# Designing a nanobody against acylphosphatase

The starting design is a 122-residue nanobody that lies against a Pseudomonadota acylphosphatase, using its framework as well as its three CDR loops. Every structure and binding effect described here is computed, not measured.

Target sequence: MAKICLHVRVIGRVQGVWFRRFTQQQAEAHGVVGWVRNLADGSVEALLCGEEINVHHVEAWLNQGPELATVAEVIAEPRDWDESYTGFEIRDDAGN

Starting design: QVQLVESGGGLVQPGGSLRLSCAASGRVAELFSLLNMAWFRQAPGQGLEAVATIQADDGIAYYADSVKGRFTISRDNSKNTLYLQMNSLRAEDTAVYYCAAEKSRGSGLEYWGQGTLVTVSS

Here is the predicted structure of the unmutated complex.
């Protein structure tokens, strides 16, 4: 079973709805590690790492987002597996 | 330390009403009008659920389907206070209710209250 990383940008009305918190919840429920953060342009950025099927479950959820969000687009790009992550964190710009 | 404090929880019969308040202090009070704010709840043995949010920039509110038409979120920037009016309460509304605020810029800073218990029981 392949382990992958997926870099994701989520476009829409996705800030101010606790999108990051709910992404963390989904990731933890599926054993996915990595991070999520808000970007200054209003989008949400995430790195999803784990078993391929579980990463794609979280990716699929991102297309809906939390109930209070409106997701317009999810842009996903493969990344090489990175074993440095042990949990799923909400990251800030201050260099976490 | 805790800069958001909820109050107004308690025991109420089904069909009843409660009004929750969340008072900001310190730095959160200084930034109050610039923060997106929300109410969340957590029932025993369940995950955290979003109830309602109110946006700083346009004041527009959004509600979970489970509370639409029954709950109203509002804010009074002059008092640095967030409110949740809960009408037509049901047993399934029983939970600890949390006030939350966020700066949505890339810092990721969130502020959370300690929660107030609402029990809906006959």
């Amino acid at each position: 079973m392949a382990k992958i990383c997926l870099h994701v940008r989520v476009i829409g009305r996705v800030q101010g709805v606790w999108f990051r918190r709910f992404t963390q919840q989904q990731a933890e429920a599926h054993g996915v590690v990595g991070w999520v953060r808000n970007l200054a342009d209003g989008s949400v950025e995430a790195l999803l790492c784990g078993e391929e099927i579980n990463v794609h479950h979280v990716e699929a959820w991102l297309n809906q987002g939390p109930e209070l969000a409106t997701v317009a687009e999810v842009i996903a790009e493969p990344r090489d597996w990175d074993e440095s992550y042990t949990g799923f964190e909400i990251r800030d710009d201050a260099g976490n | 330390q805790v800069q958001l404090v909820e109050s107004g929880g308690g025991l109420v019969q089904p069909g009843g009403s409660l009004r929750l308040s969340c008072a900001a202090s310190g730095r959160v009070a200084e930034l109050f009008s610039l923060l997106n704010m929300a109410w969340f709840r957590q029932a025993p043995g369940q995950g955290l659920e979003a109830v309602a949010t109110i946006q700083a920039d346009d004041g527009i509110a959004y509600y979970a389907d489970s509370v639409k038409g029954r709950f109203t979120i509002s804010r009074d920037n002059s008092k640095n206070t967030l409110y949740l009016q809960m009408n037509s309460l049901r047993a399934e509304d029983t939970a600890v209710y949390y006030c939350a605020a966020e700066k949505s810029r890339g810092s990721g800073l969130e502020y959370w209250g300690q929660g107030t218990l609402v029990t809906v029981s006959s």

Numbering runs sequentially along each chain, without an antibody scheme, and all replacements are in the binder.

Binder Ala38, Phe40, Ala100, Glu102 and Trp112 surround target Trp18. Binder Glu102 and Glu110 form salt bridges with target Arg20 and Arg21, respectively. Binder Gln55 hydrogen-bonds to the backbone of target Gly16, while binder Ala50 and Thr53 rest against target Leu68. This design is the first reference, and any candidate that improves on the reference takes its place.

## A100V and S107I

Do A100V and S107I improve, impair or maintain binding?

Result: They likely impair it. In the reference, binder Ala100 sits against target Trp18, and binder Ser107 grazes target Asp92 and Asp93. The candidate cannot be placed reliably, so its contacts are unknown. Valine may crowd the tryptophan, or isoleucine may suit the acidic surroundings poorly.

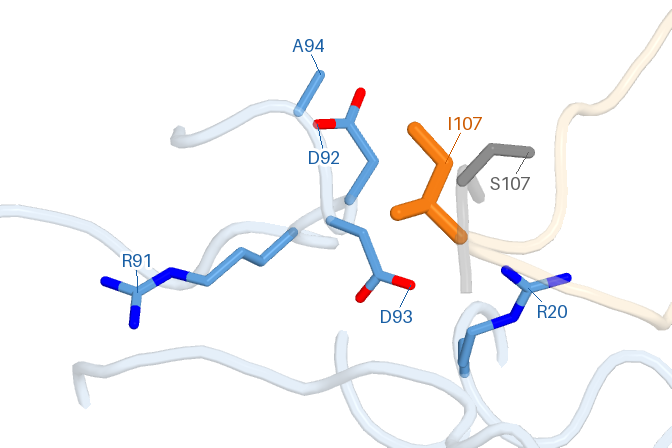
S107I near target Arg20, Asp92 and Asp93, with the old side chain gray, the new one orange and target residues blue. These views use one predicted model apiece and draw its polar contacts as dashes; the description keeps to bonds found in a majority of the models.

## L109E and E110D

Do L109E and E110D raise, lower or preserve binding?

Result: They are predicted to raise it, and both enter the reference. In CDR3, Asp110 keeps the salt bridge to target Arg21, while position 109 has no lasting contact before or after. Binder Ala64 and Ser107 gain contacts with target Glu67 and Asp92, respectively. The shorter acid may seat the loop better, though neither replacement is tested alone.

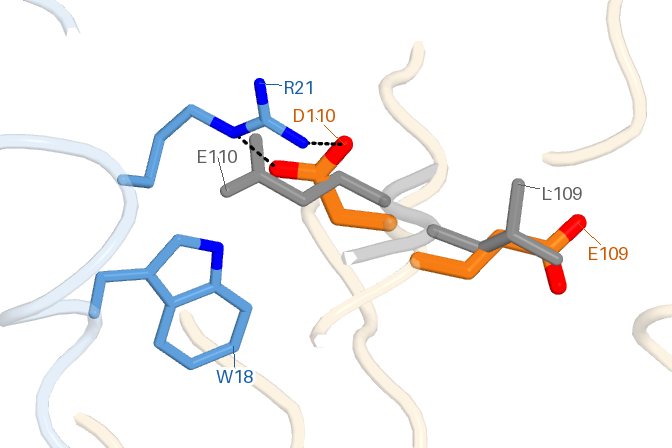
E110D and L109E, with target Trp18 and Arg21.

## Y62E and A101Y

How would binding shift if the binder took on Y62E and A101Y?

Result: It would likely weaken. In CDR2, Glu62 keeps the tyrosine's contact with target Arg13 and adds a salt bridge, while binder position 101 still only brushes target Trp18. Despite other gains, binder Phe40 loses target Phe22, and binder Gln55 loses its hydrogen bond to target Gly16. Such losses may outweigh an attractive charge pair.

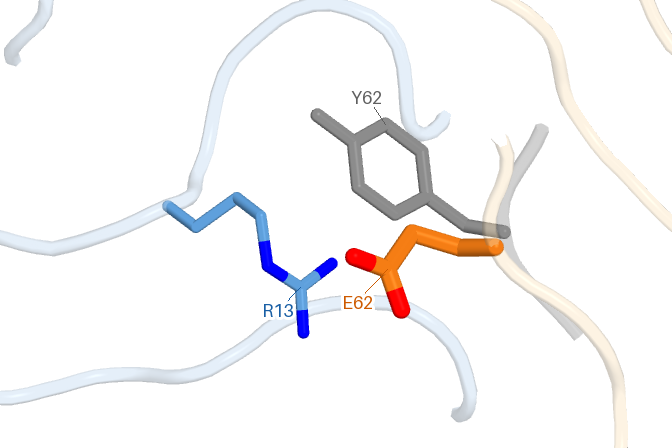
Y62E beside target Arg13.

## Q55D and E102T

Is the candidate with Q55D and E102T a stronger binder?

Result: No, it is predicted to be far weaker. In the reference, binder Gln55 bonds to the target Gly16 backbone, and binder Glu102 lies against target Trp18 while pairing with target Arg20. No dependable arrangement emerges for the candidate. Both new side chains may be too short, and threonine cannot form the salt bridge.

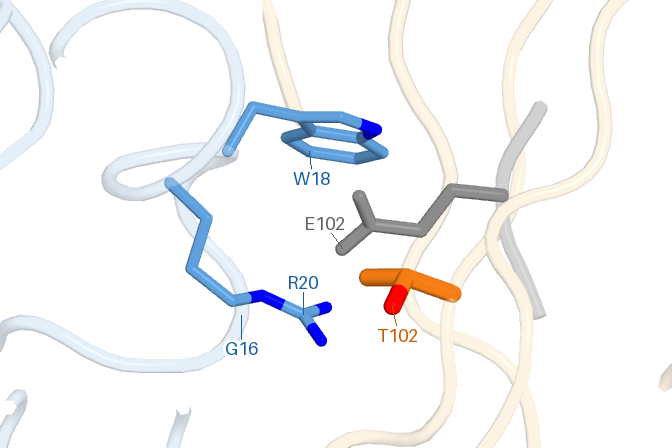
E102T, with target Gly16, Trp18 and Arg20.

## Q55N and D110E

What effect do Q55N and D110E have on affinity?

Result: Predicted affinity decreases. Binder Asn55, a carbon shorter than glutamine, hardly reaches target Gly16 and lacks the hydrogen bond. Binder Glu110 still pairs with target Arg21, but binder Gly106 and Ser107 lose contacts with target Arg20 and Asp92, respectively. Side-chain length seems to matter even when the chemistry is conserved.

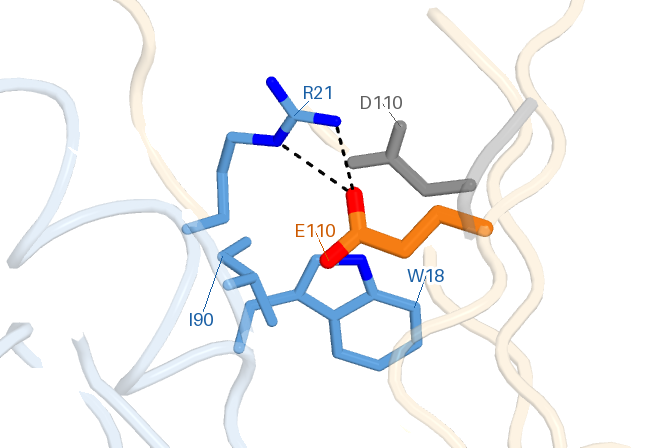
D110E, with target Trp18, Arg21 and Ile90.

## A101W and D110W

If we introduce A101W and D110W, does binding go down?

Result: Yes, predicted binding drops sharply. Binder Ala101 only skims target Trp18, whereas binder Asp110 holds target Arg21 by charge. The candidate's placement is uncertain, but losing that acid and fitting two large rings into CDR3 could both be costly.

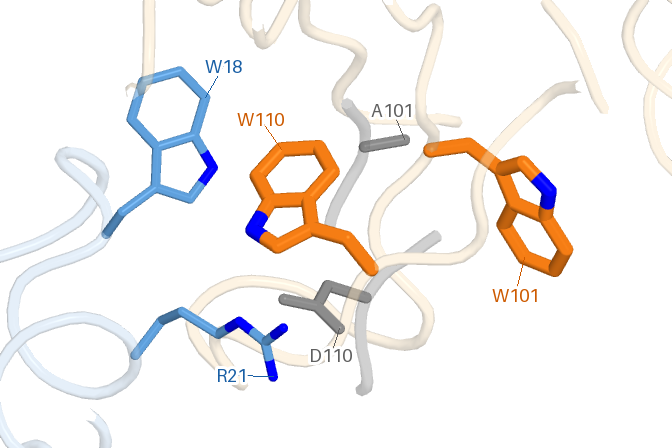
D110W and A101W, with target Trp18 and Arg21.

## G108F and D110F

Do G108F and D110F improve, impair or maintain binding?

Result: They likely impair it severely. Binder Gly108 lightly touches target Arg20, Arg21 and Ile90 in the reference, and the new contacts cannot be established. Phenylalanine at 110 removes the charge that pairs with target Arg21, and at 108 it may restrict a flexible loop.

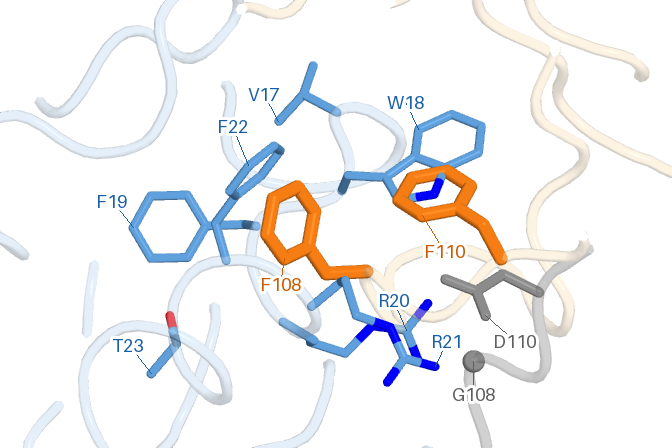
G108F and D110F, with target Trp18, Arg20, Arg21 and their neighbors.

## A100M, E102I and D110Q

Do A100M, E102I and D110Q raise, lower or preserve binding?

Result: They are expected to lower it greatly. The acids that pair with target Arg20 and Arg21 both become neutral, and methionine adds bulk where alanine meets target Trp18. Without a trustworthy model of this complex, lost charge pairing and crowding remain inferences.

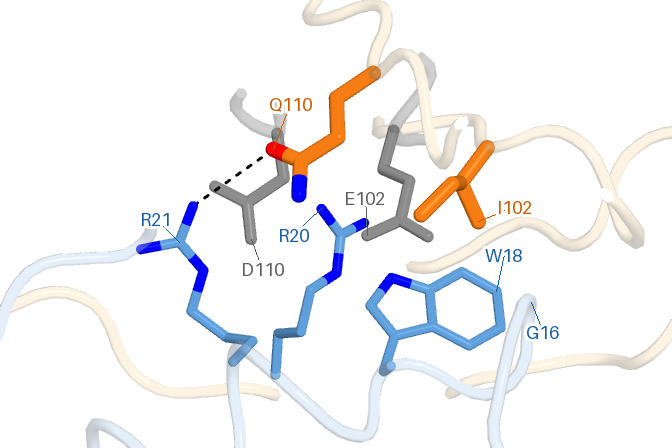
E102I and D110Q, with target Trp18, Arg20 and Arg21.

## V28T, L34I and Q55I

How would binding shift with V28T, L34I and Q55I?

Result: It would probably not shift much, and the reference stays. CDR1 positions 28 and 34 make no consistent contact either way. Binder Ile55 gives up the hydrogen bond but still leans on target Gly16. Since the asparagine candidate loses both and fares worse, filling this space may matter more than the bond.

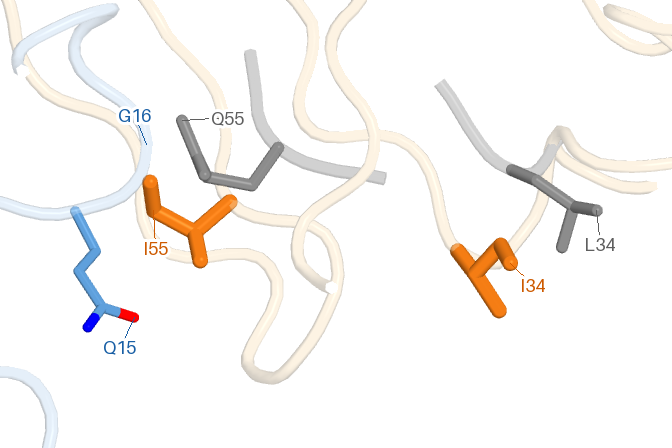
Q55I and L34I, with target Gln15 and Gly16.

## T53K and G106A

Is the candidate with T53K and G106A a stronger binder?

Result: No, its computed binding is much weaker. In the reference, binder Thr53 rests on target Leu68, and the backbone of binder Gly106 bonds to target Arg20 and Asp93. The candidate has no convincing fit. A long, charged lysine may suit the leucine poorly, or alanine may disfavor a loop shape that glycine allows.

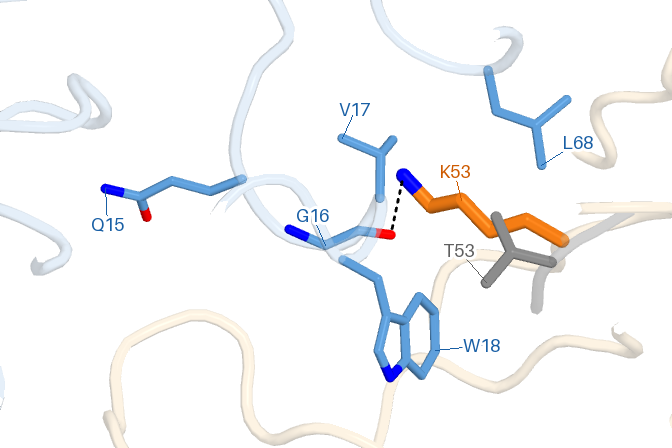
T53K, with target Gly16, Trp18 and Leu68.

## A100L, S107Y and G108K

What effect do A100L, S107Y and G108K have on affinity?

Result: Modelled affinity decreases steeply. Small CDR3 residues all grow: Ala100 against target Trp18, Ser107 against target Asp92, and Gly108 near target Arg20 and Arg21. The new geometry is unresolved, but crowding is plausible, as is repulsion between the lysine and those arginines.

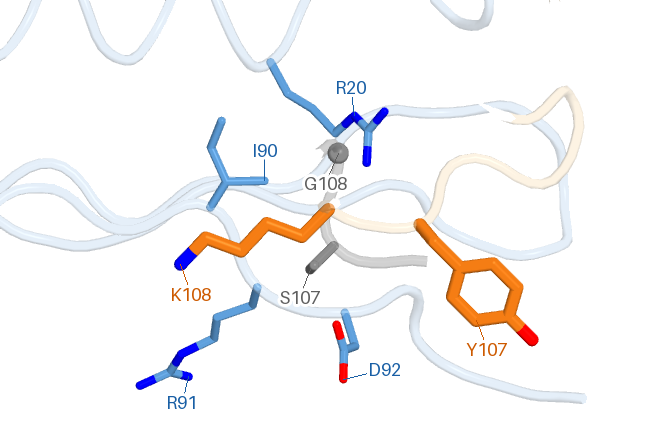
S107Y and G108K, with target Arg20, Ile90, Arg91 and Asp92.

## S33D and E109A

If we introduce S33D and E109A, does binding go down?

Result: No, predicted binding goes up, and both are carried forward. Neither position 33 in CDR1 nor 109 in CDR3 touches the target steadily, before or after. Binder Gly106 trades its hydrogen bond to target Arg20 for one to the backbone of target Asp93, and binder Ala64 and Ser107 lose contacts. These changes do not clearly explain the gain.

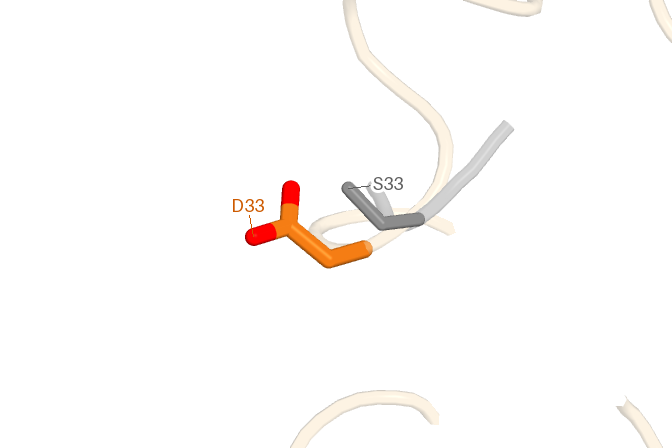
S33D, with no target residue close enough to draw.

## S104R and A109V

Do S104R and A109V improve, impair or maintain binding?

Result: They likely impair it. Neither CDR3 position engages the target consistently with its old or new side chain, so the contacts leave this decline unexplained.

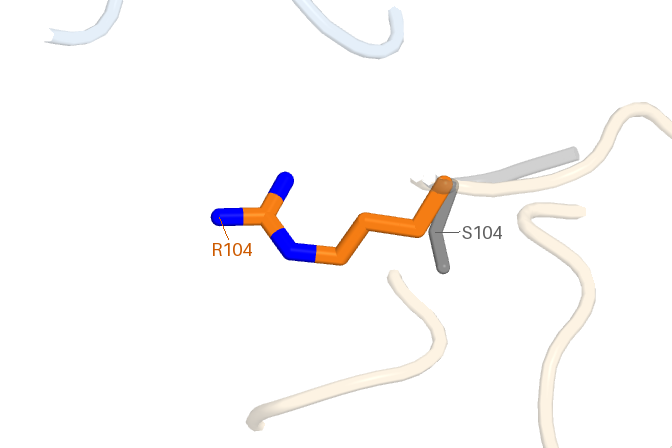
S104R, with no target residue close enough to draw.

## A101V and S104Y

Do A101V and S104Y raise, lower or preserve binding?

Result: They are predicted to lower it substantially. Binder Ala101 just grazes target Trp18, and binder Ser104 has no regular partner. The candidate cannot be positioned with confidence. Larger residues might reshape CDR3, but the contacts offer no direct explanation.

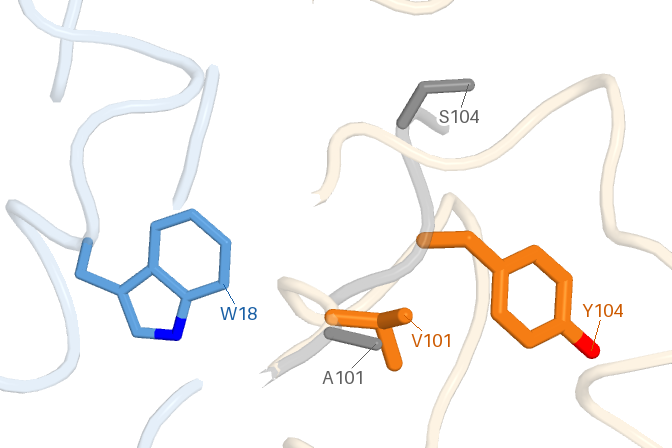
A101V and S104Y, with target Trp18.

## V28E, S104R and G108Q

How would binding shift with V28E, S104R and G108Q?

Result: It would probably strengthen, and all three join the reference. Unlike serine, binder Arg104 hydrogen-bonds to target Gln15 and, through its own backbone, to target Asn38. Binder Glu102 gains bonds to the backbone of target Gly16, Val17 and Trp18, although binder Thr53 and Gly106 lose hydrogen bonds. Binder Glu28 and Gln108 have no stable contacts. Because S104R fares worse alongside A109V, its value seems to depend on the accompanying replacements.

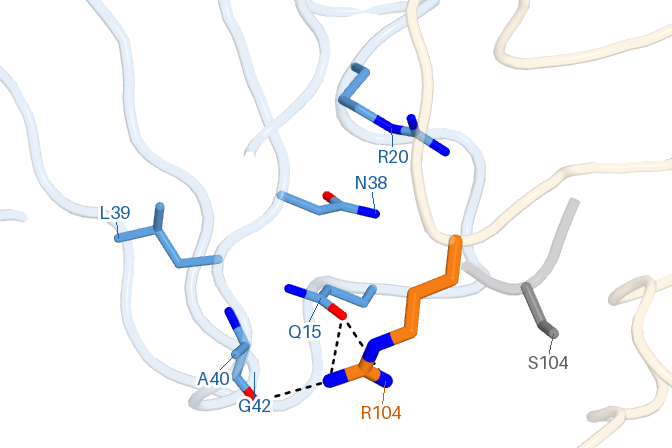
S104R, with target Gln15, Arg20, Asn38 and Ala40.

## D57G and K103S

Is the candidate with D57G and K103S a stronger binder?

Result: No, it is expected to be far weaker. CDR2 position 57 has no steady contact in either form, and binder Ser103 keeps the lysine's backbone bond to target Arg20. However, binder Glu102 and Arg104 lose their bonds to target Val17 and Asn38, respectively, suggesting an indirect effect on loop shape.

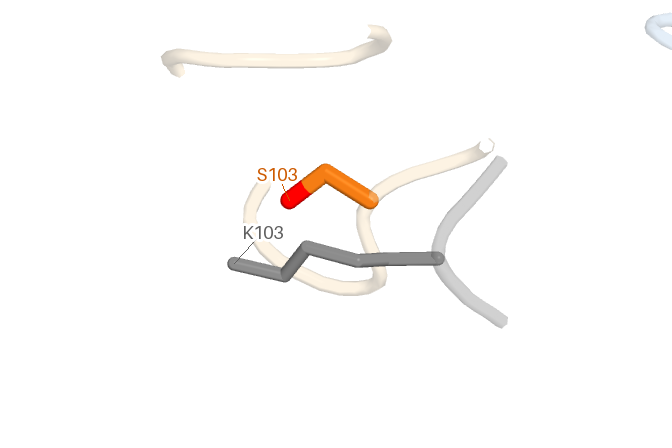
K103S, with no target residue close enough to draw.

## The resulting design

The best design overall is the candidate that adds V28E, S104R and G108Q. Relative to the start it also carries S33D, L109A and E110D. Its predicted binding is far better than the starting design's, with moderate confidence in the modelled interface.

Final design: QVQLVESGGGLVQPGGSLRLSCAASGREAELFDLLNMAWFRQAPGQGLEAVATIQADDGIAYYADSVKGRFTISRDNSKNTLYLQMNSLRAEDTAVYYCAAEKRRGSQADYWGQGTLVTVSS

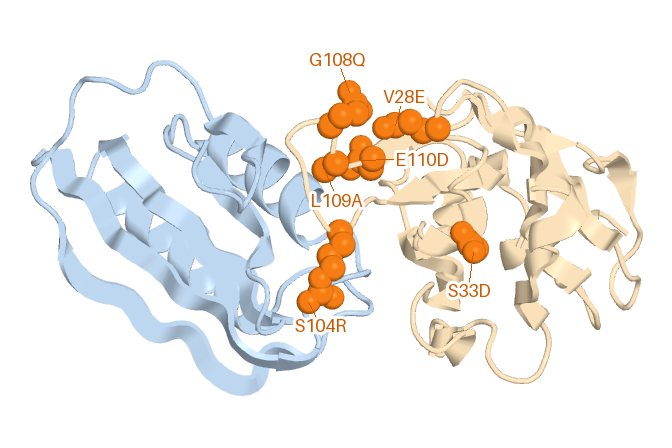
The final complex, with the target pale blue, the binder pale orange and side chains that differ from the start as orange spheres.

## What this target wants from a binder

The predictions favor a snug cradle for target Trp18, made of small binder Ala38 and Ala100 and aromatic Phe40 and Trp112. They also favor CDR3 acids facing the target's arginines: Glu102 for target Arg20 and the nearby backbone, and an acid at 110, probably aspartate, for target Arg21.

Around this core, binder position 55 appears to need a side chain that reaches target Gly16, as glutamine and isoleucine do. Compact binder Ala50 and Thr53 cover target Leu68. Binder Arg105 pairs with target Asp93, and binder Arg104 can reach target Gln15 in a suitable sequence context.

The predictions argue against neutralizing binder positions 102 or 110, enlarging 100, 101, 106 or 107, putting lysine at 53, or replacing Asp57 and Lys103 together. Every candidate combines replacements, so these preferences are inferred from patterns and are not established for any single position.